# Fitting a minibinder to a thioesterase surface

A surface that mixes charged, polar and oily groups poses a chemical problem: a binder must cover it while replacing the hydrogen bonds that water supplied. Here that surface belonged to the Tol-pal system-associated acyl-CoA thioesterase from Zetaproteobacteria. All structures and binding outcomes below were computed by a predictive model, and none was measured experimentally.

Target sequence: MTGFIHTLDIRIYYEDTDHGGVVYYANYLKFMERARTELLRTGGFEQDRIEDEYDIMFAVTEAHLRYLKPARFNDLIRIETRIAKVRGARILFHQQALHLPDERLLVDAQIHVASITRAGKVRRLPEELRAFFQKHADISKEAT

Starting minibinder, 64 residues: RKEKEIIIRLKEDGMTLTVKARRNGSGEAPKEAKLKFSNKKNYKKYPLMWKLALFLLELFFKLQ

A model of the two together, with the target as the first chain:
Amino acid sequence: MTGFIHTLDIRIYYEDTDHGGVVYYANYLKFMERARTELLRTGGFEQDRIEDEYDIMFAVTEAHLRYLKPARFNDLIRIETRIAKVRGARILFHQQALHLPDERLLVDAQIHVASITRAGKVRRLPEELRAFFQKHADISKEAT
Amino acid sequence: RKEKEIIIRLKEDGMTLTVKARRNGSGEAPKEAKLKFSNKKNYKKYPLMWKLALFLLELFFKLQ
């Protein structure tokens, strides 16, 4: 057994920053979405094909973010993605943004995702997707 | 310090997006913005709803 950590490195450009040169809080959600998409790709799951073949798509239903330190233009950041839990039609992602090379924590996030149909109804994950997510689930000890 | 806790939730009815924000450890009630939609026919609305909620959050909480 082991938990799996996916990583995606992102260079910050001016388009990502506000007037003060600091990354918009909202853009971390976009970076984290890219990271989840790439995690699926590592398992051979192209998200557009998932939508076509299974009539499911993924919707974020809740996001809890702690913004601890800013990132600025030209920083290199790393999005780490862990799957904390998989239940039926729901996936809990634990995602963090780290500054590189020092790995200081910038943003800590819990992202709740549901698999839904095009009509917006919750639908159980197809078995091959569930198995993929379960294989990568992060089984961590309770923090105190 | 610029630590902030932000909670964004789409209610299970698929029609209400709630954004709450506060300073970490402040003890104050979170500032809140809600967006209500008249229907949930189209999955493509979810990304737009999140973008609109975050735009309102930036406006209200100076998250620029």
């Amino acid at each position: 057994m082991t938990g799996f950590i996916h990583t995606l490195d992102i260079r910050i450009y001016y388009e990502d920053t506000d007037h003060g040169g600091v990354v918009y809080y909202a853009n971390y959600l976009k970076f984290m979405e890219r990271a989840r998409t790439e995690l699926l790709r590592t398992g051979g799951f192209e998200q557009d094909r998932i939508e076509d073949e299974y009539d499911i798509m993924f919707a974020v239903t809740e996001a809890h973010l702690r913004y601890l330190k800013p990132a600025r233009f030209n920083d290199l950041i790393r999005i780490e993605t862990r799957i904390a839990k998989v239940r039926g039609a729901r996936i809990l992602f634990h995602q963090q943004a780290l500054h590189l090379p020092d790995e200081r924590l910038l943003v800590d996030a819990q992202i709740h995702v549901a698999s839904i149909t095009r009509a917006g109804k919750v639908r159980r994950l197809p078995e091959e997707l569930r198995a993929f997510f379960q294989k990568h689930a992060d089984i961590s000890k309770e923090a105190t | 310090r610029k630590e902030k806790e932000i909670i964004i939730r789409l209610k299970e009815d698929g029609m209400t997006l709630t954004v709450k924000a506060r300073r970490n450890g402040s003890g104050e009630a979170p500032k809140e913005a809600k967006l209500k939609f008249s229907n949930k026919k189209n999955y493509k609305k979810y990304p737009l709803m999140w973008k609109l909620a975050l735009f309102l959050l930036e406006l209200f909480f100076k998250l620029q």

The starting design, which the model could not place confidently on the target, served as the first running best. Each step swapped one or two binder residues in the running best and was compared with it.

## Step 1: E5D/I7L

E5D/I7L left predicted binding about the same and was set aside. In the binder's first strand, D5 hydrogen-bonded to target H64, while L7 lay against target E62 and H64. The start's uncertain placement allowed no comparison of contacts.

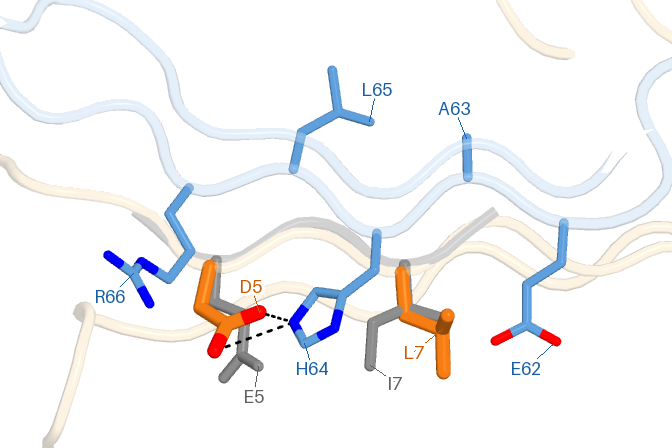
E5D/I7L beside target E62 to R66, with old side chains gray, new ones orange and target residues blue. Here and below, any dashes link polar atoms that lie close in one sampled model; a bond that most other predictions lack is treated as absent in the text.

## Step 2: N24L

N24L was predicted to improve binding and became the running best. This loop leucine made no consistent contact with the target, so the interface did not explain the gain. An effect on the binder's own fold was possible.

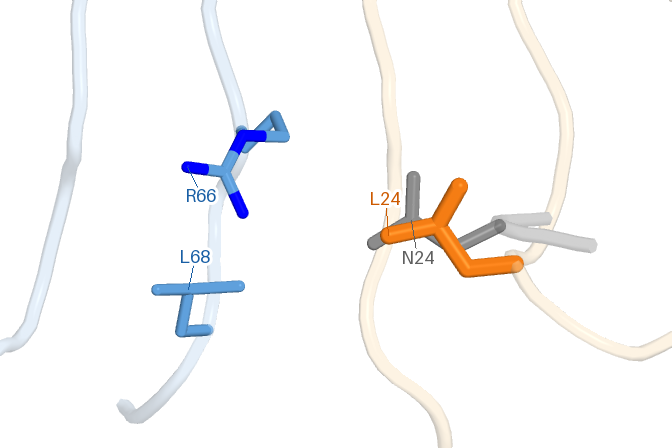
N24L near target R66 and L68.

## Step 3: K41V

With K41V, the modelled interaction hardly changed, and the swap was not kept. Neither loop side chain engaged the target consistently. Elsewhere, binder K4 lost contact with target Y25, and binder L10 stopped packing against target T61, at little apparent cost.

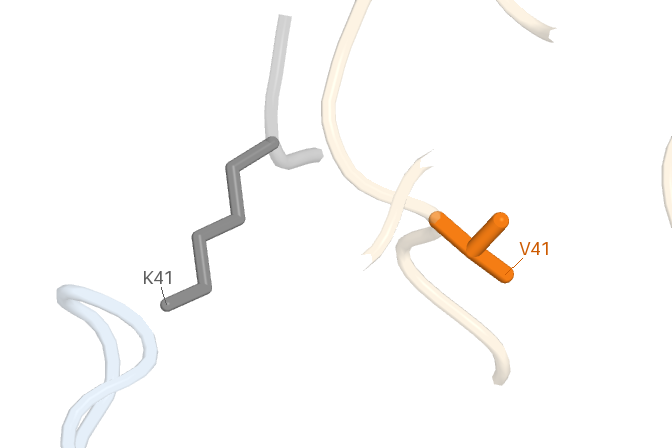
K41V, with the old binder overlaid on the new pose and no target residue near enough to draw.

## Step 4: I6E/R9H

I6E/R9H was predicted to impair binding and was dropped. Binder I6 had paired its backbone with target L65 and rested on target Y67, while binder R9 had formed a salt bridge with target E62. The variant could not be placed reliably. Either a charge beside the aromatic ring or the loss of arginine could have been responsible.

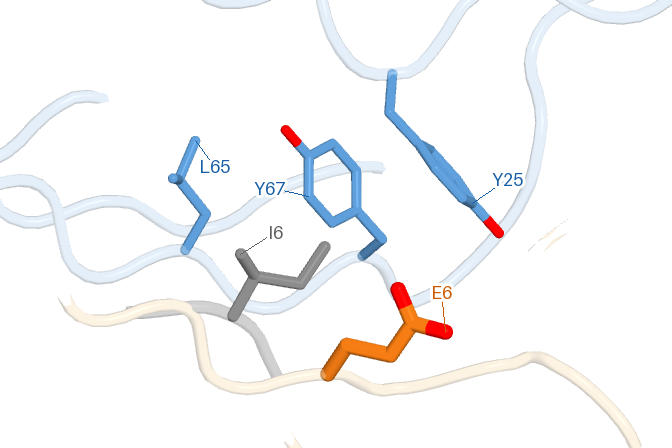
I6E near target Y25, L65 and Y67, with the variant overlaid on the earlier pose.

## Step 5: E5L

The modelled interaction became much weaker with E5L, which was discarded. Binder E5 had hydrogen-bonded to target H64, as aspartate did in step 1. A leucine side chain cannot do this, which may explain why the model no longer settled on a placement.

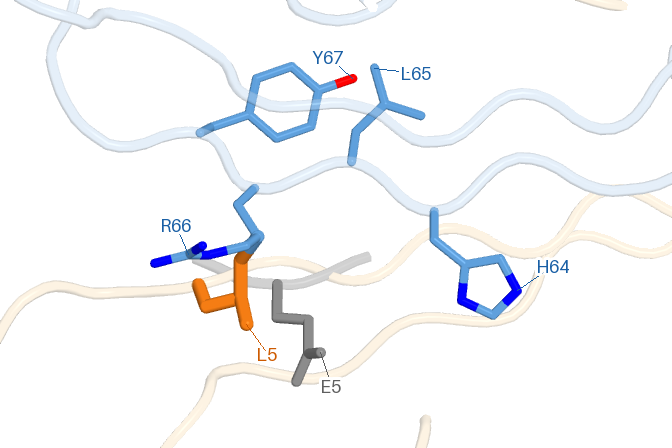
E5L beside target H64, L65, R66 and Y67.

## Step 6: Y43W/K62Y

Predicted binding stayed roughly level after Y43W/K62Y, so the running best stood. In the binder's helix, W43 retained the tyrosine's contact with target I116 but not with G120. Binder K62 gave up a salt bridge to target D18, and binder K44 left target R118. These contacts seemed dispensable, although the swaps might have offset each other.

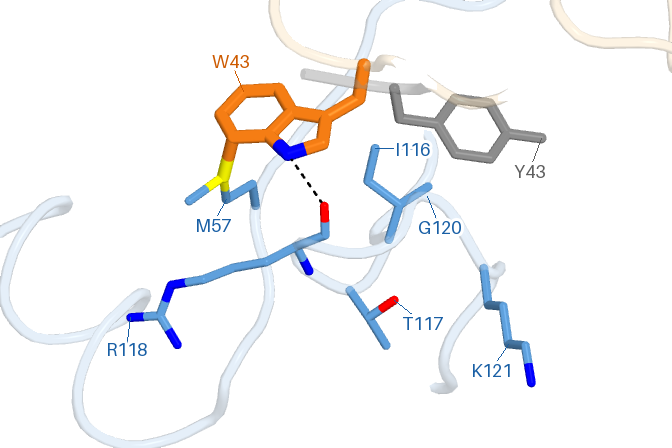
Y43W near target M57, I116, T117, R118, G120 and K121.

## Step 7: R1F/E58Q

R1F/E58Q strengthened the modelled interaction and was carried forward. Binder R1 had found no lasting partner, whereas F1 nestled against target Y25 and Y67 to P70. In the helix, E58 had packed against target Y24 and Y25 and hydrogen-bonded to the backbone of Y25 and A26, but Q58 only grazed Y24. Burial of the phenyl ring was a plausible benefit, though neither swap was tested alone.

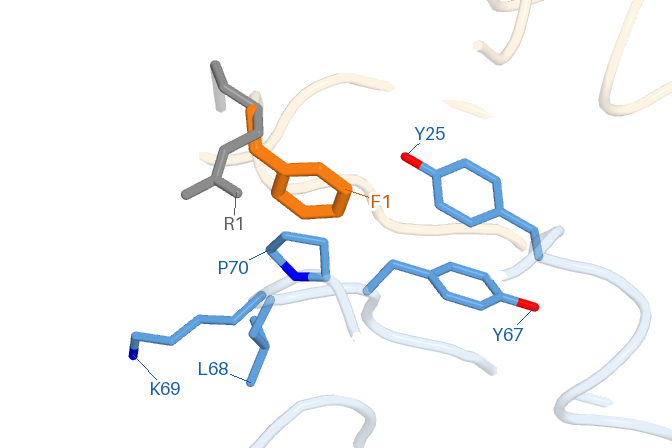
R1F beside target Y25, Y67, L68, K69 and P70.

## Step 8: I8L

I8L made no appreciable difference to predicted binding and was not retained. Binder L8 preserved the backbone hydrogen bond to target A63 and also packed against it. The two similarly sized hydrocarbon side chains appeared interchangeable.

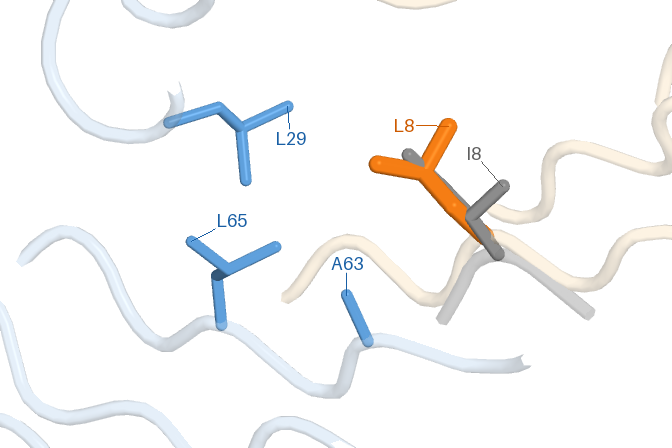
I8L near target L29, A63 and L65.

## Step 9: Q64N

After Q64N, the modelled interaction was essentially unchanged, and glutamine stayed. The binder's last residue went from having no persistent partner to brushing target D18, V22 and Y25, apparently too lightly to matter.

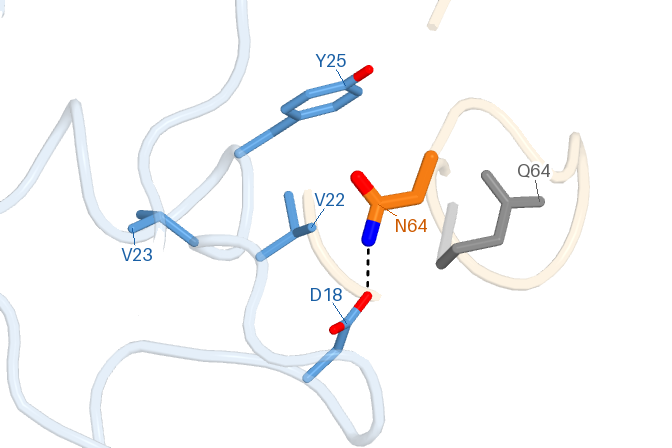
Q64N near target D18, V22, V23 and Y25.

## Step 10: E3Q/K41V

E3Q/K41V was predicted to improve binding, giving a new running best. Binder Q3 packed against target L68 as E3 had, and added a hydrogen bond to its backbone. Glutamine's amide can donate such a bond, which a carboxylate cannot. Binder V41 lost the lysine's faint touch on target A119. Because K41V alone had been neutral, E3Q was the likelier contributor, though that test used an earlier design.

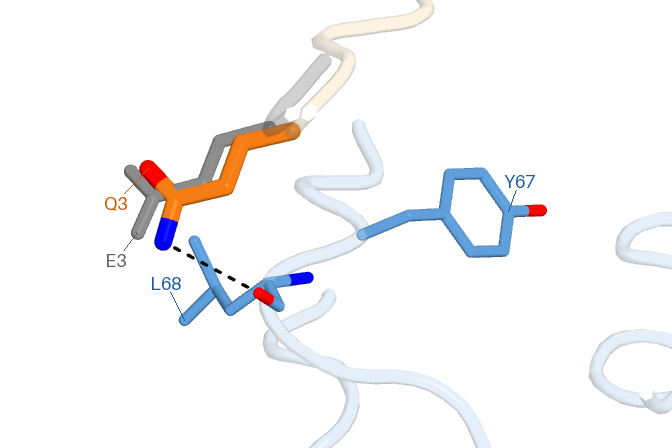
E3Q beside target Y67 and L68.

## Step 11: Q3L

Q3L was predicted to impair binding severely and was rejected. Binder L3 still touched target L68, but the hydrogen bond vanished. New contacts from binder W50 to target E62 and binder Q64 to target D18 did not compensate. Position 3 thus seemed to need its hydrogen bond donor as well as packing.

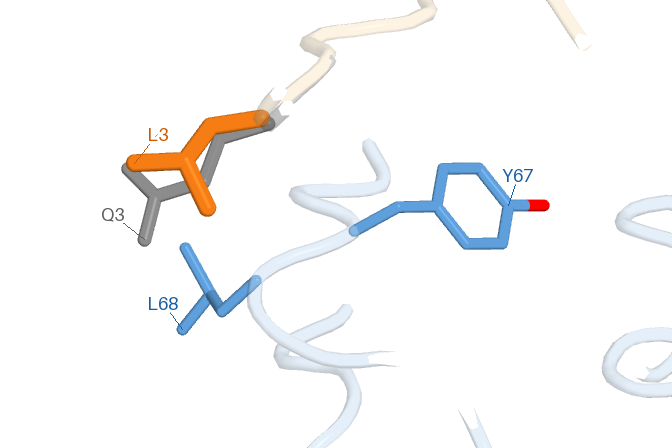
Q3L beside target Y67 and L68.

## Step 12: Y43L

The modelled interaction weakened with Y43L, so tyrosine remained. In this running best, binder Y43 lay against target M57 and R118, whereas leucine reached only I116. Tryptophan had also touched only I116 in step 6, with no overall penalty, so aromatic bulk may have mattered more than the particular partners.

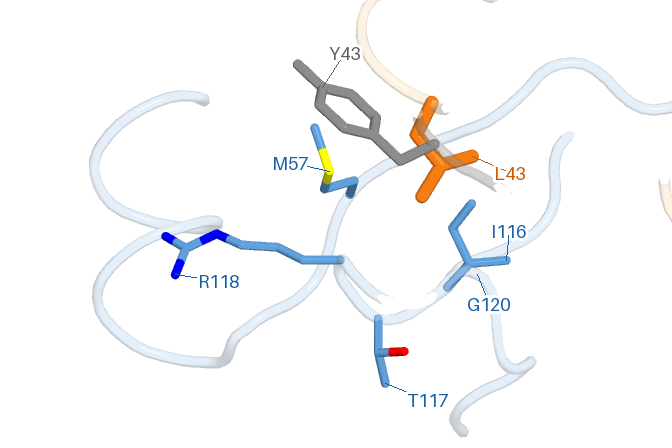
Y43L near target M57, I116, T117, R118 and G120.

## Step 13: L10V

L10V was predicted to impair binding and was not adopted. The backbone hydrogen bond to target T61 survived, and binder L54 even gained contact with target L29. The contacts therefore offered no explanation for the decline.

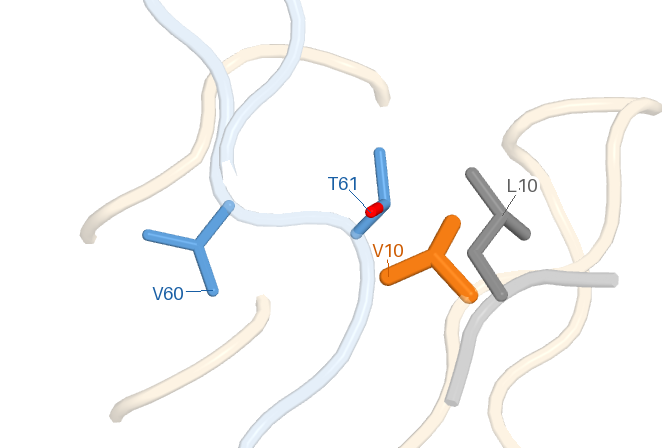
L10V beside target V60 and T61.

## Step 14: I8Q

With I8Q, the modelled interaction grew far weaker, and isoleucine was retained. The binder adopted a different placement, and position 8 lost its backbone bond to target A63. Since leucine had been tolerated, the polar amide was the probable cause.

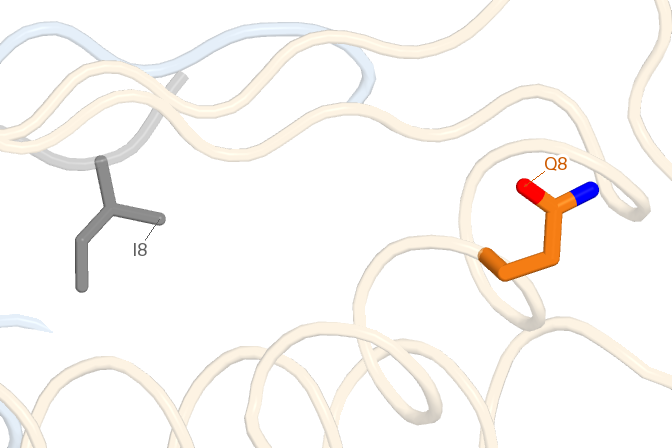
I8Q, with the old binder overlaid on the new pose and no target residue near enough to draw.

## Step 15: I7P

I7P was predicted to impair binding greatly and was discarded. Binder I7 had rested on target H64, but the variant had no reliable placement. Proline lacks a backbone NH and restricts the chain's geometry, so it probably distorted the strand.

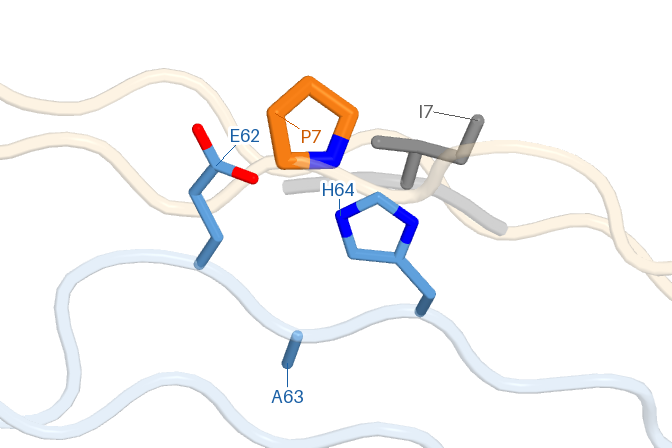
I7P beside target E62, A63 and H64.

## Step 16: K4R/I8R

A much weaker modelled interaction followed K4R/I8R, and neither swap was kept. Both binder positions held their backbone bonds, to target Y67 and A63 respectively. R4 packed against target Y25 instead of Y67, and R8 met target L29. Binder W50 lost target A63, while binder Y46 gained target V60. A charge beside leucine seemed unfavorable, consistent with step 14, but K4R could also have contributed.

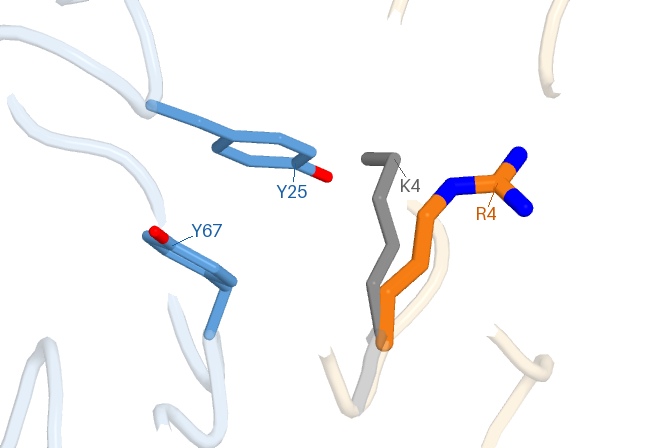
K4R near target Y25 and Y67.

## Step 17: N42S

N42S was predicted to improve binding greatly and became the running best. Binder N42 had only skimmed target A119 and G120, whereas serine settled against A119. The smaller side chain may have let the two loops fit more closely, although this modest change hardly explained so large a gain.

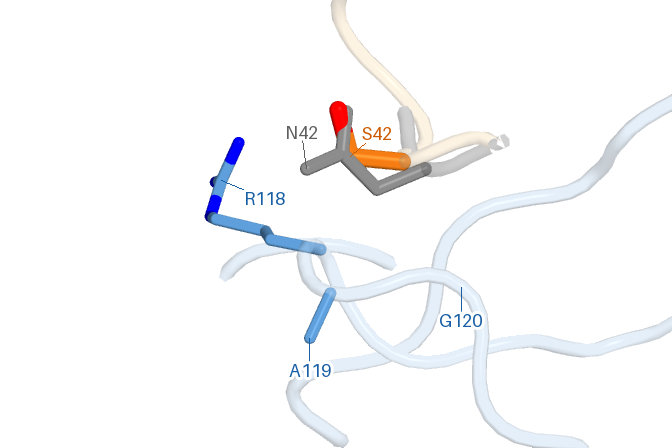
N42S beside target R118, A119 and G120.

## Step 18: R9K/L10W

R9K/L10W made the modelled interaction far weaker and was dropped. Binder K9 touched target E62 without arginine's salt bridge, while W10 kept the backbone bond to target T61. Farther along the strand, binder E5 lost target H64, and binder K4 shifted from target Y67 to Y25. The shorter basic side chain, the bulky indole or both may have unsettled the strand.

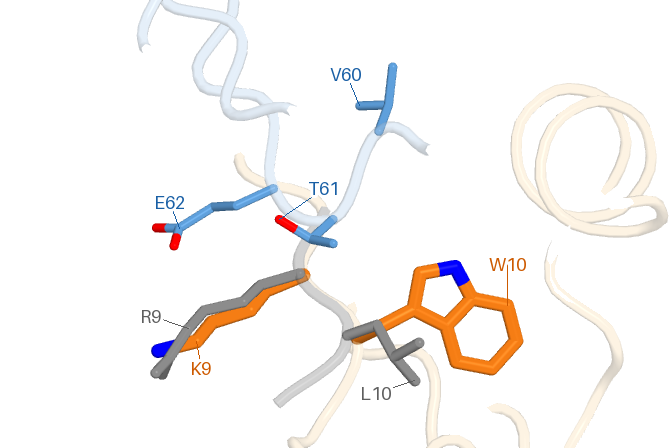
R9K/L10W beside target V60, T61 and E62.

## What the target wants from a binder

The best design carried R1F/E3Q/N24L/K41V/N42S/E58Q. It had a confidently modelled interface and was predicted to bind far better than the start.

Final sequence: FKQKEIIIRLKEDGMTLTVKARRLGSGEAPKEAKLKFSNKVSYKKYPLMWKLALFLLQLFFKLQ

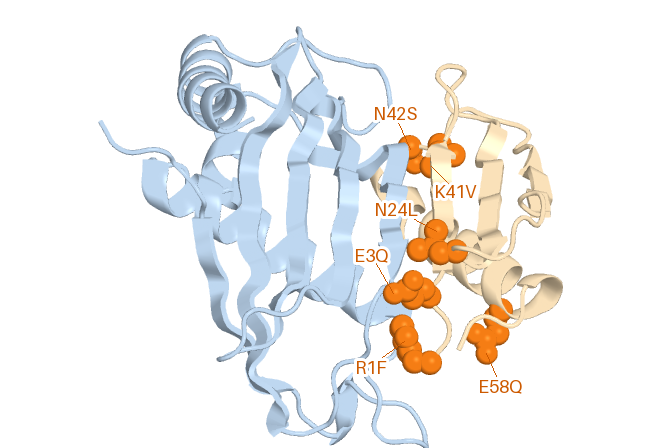
The final complex, with the target pale blue, the binder pale orange and side chains that differ from the start as orange spheres.

The predictions favored extending the target's sheet, with binder K4, I6, I8 and L10 pairing through their backbones with target Y67, L65, A63 and T61. Along this binder strand they favored hydrocarbon at 6 and 8, leucine at 10, an acid at 5 for target H64, and arginine at 9 for target E62. Just before the strand, an amide at 3 suited the backbone of target L68, and a phenyl ring at 1 covered target Y67 to P70. The preferences at 1, 6 and 9 rested only on paired swaps.

Beside the strand, the predictions favored a small serine at binder position 42 against target A119 and an aromatic at 43 near target M57, I116 and R118. Binder Y46, W50, L54, L57 and L63, which were never varied, added packing over target I116, A59, V60, A63, L29, A26 and Y25. Binder L24 was favored for reasons the contacts did not reveal.

The predictions argued against proline within the strand, polar or charged side chains at 8, valine at 10, and leucine in place of the hydrogen-bonding residues at 3 and 5 or the aromatic at 43.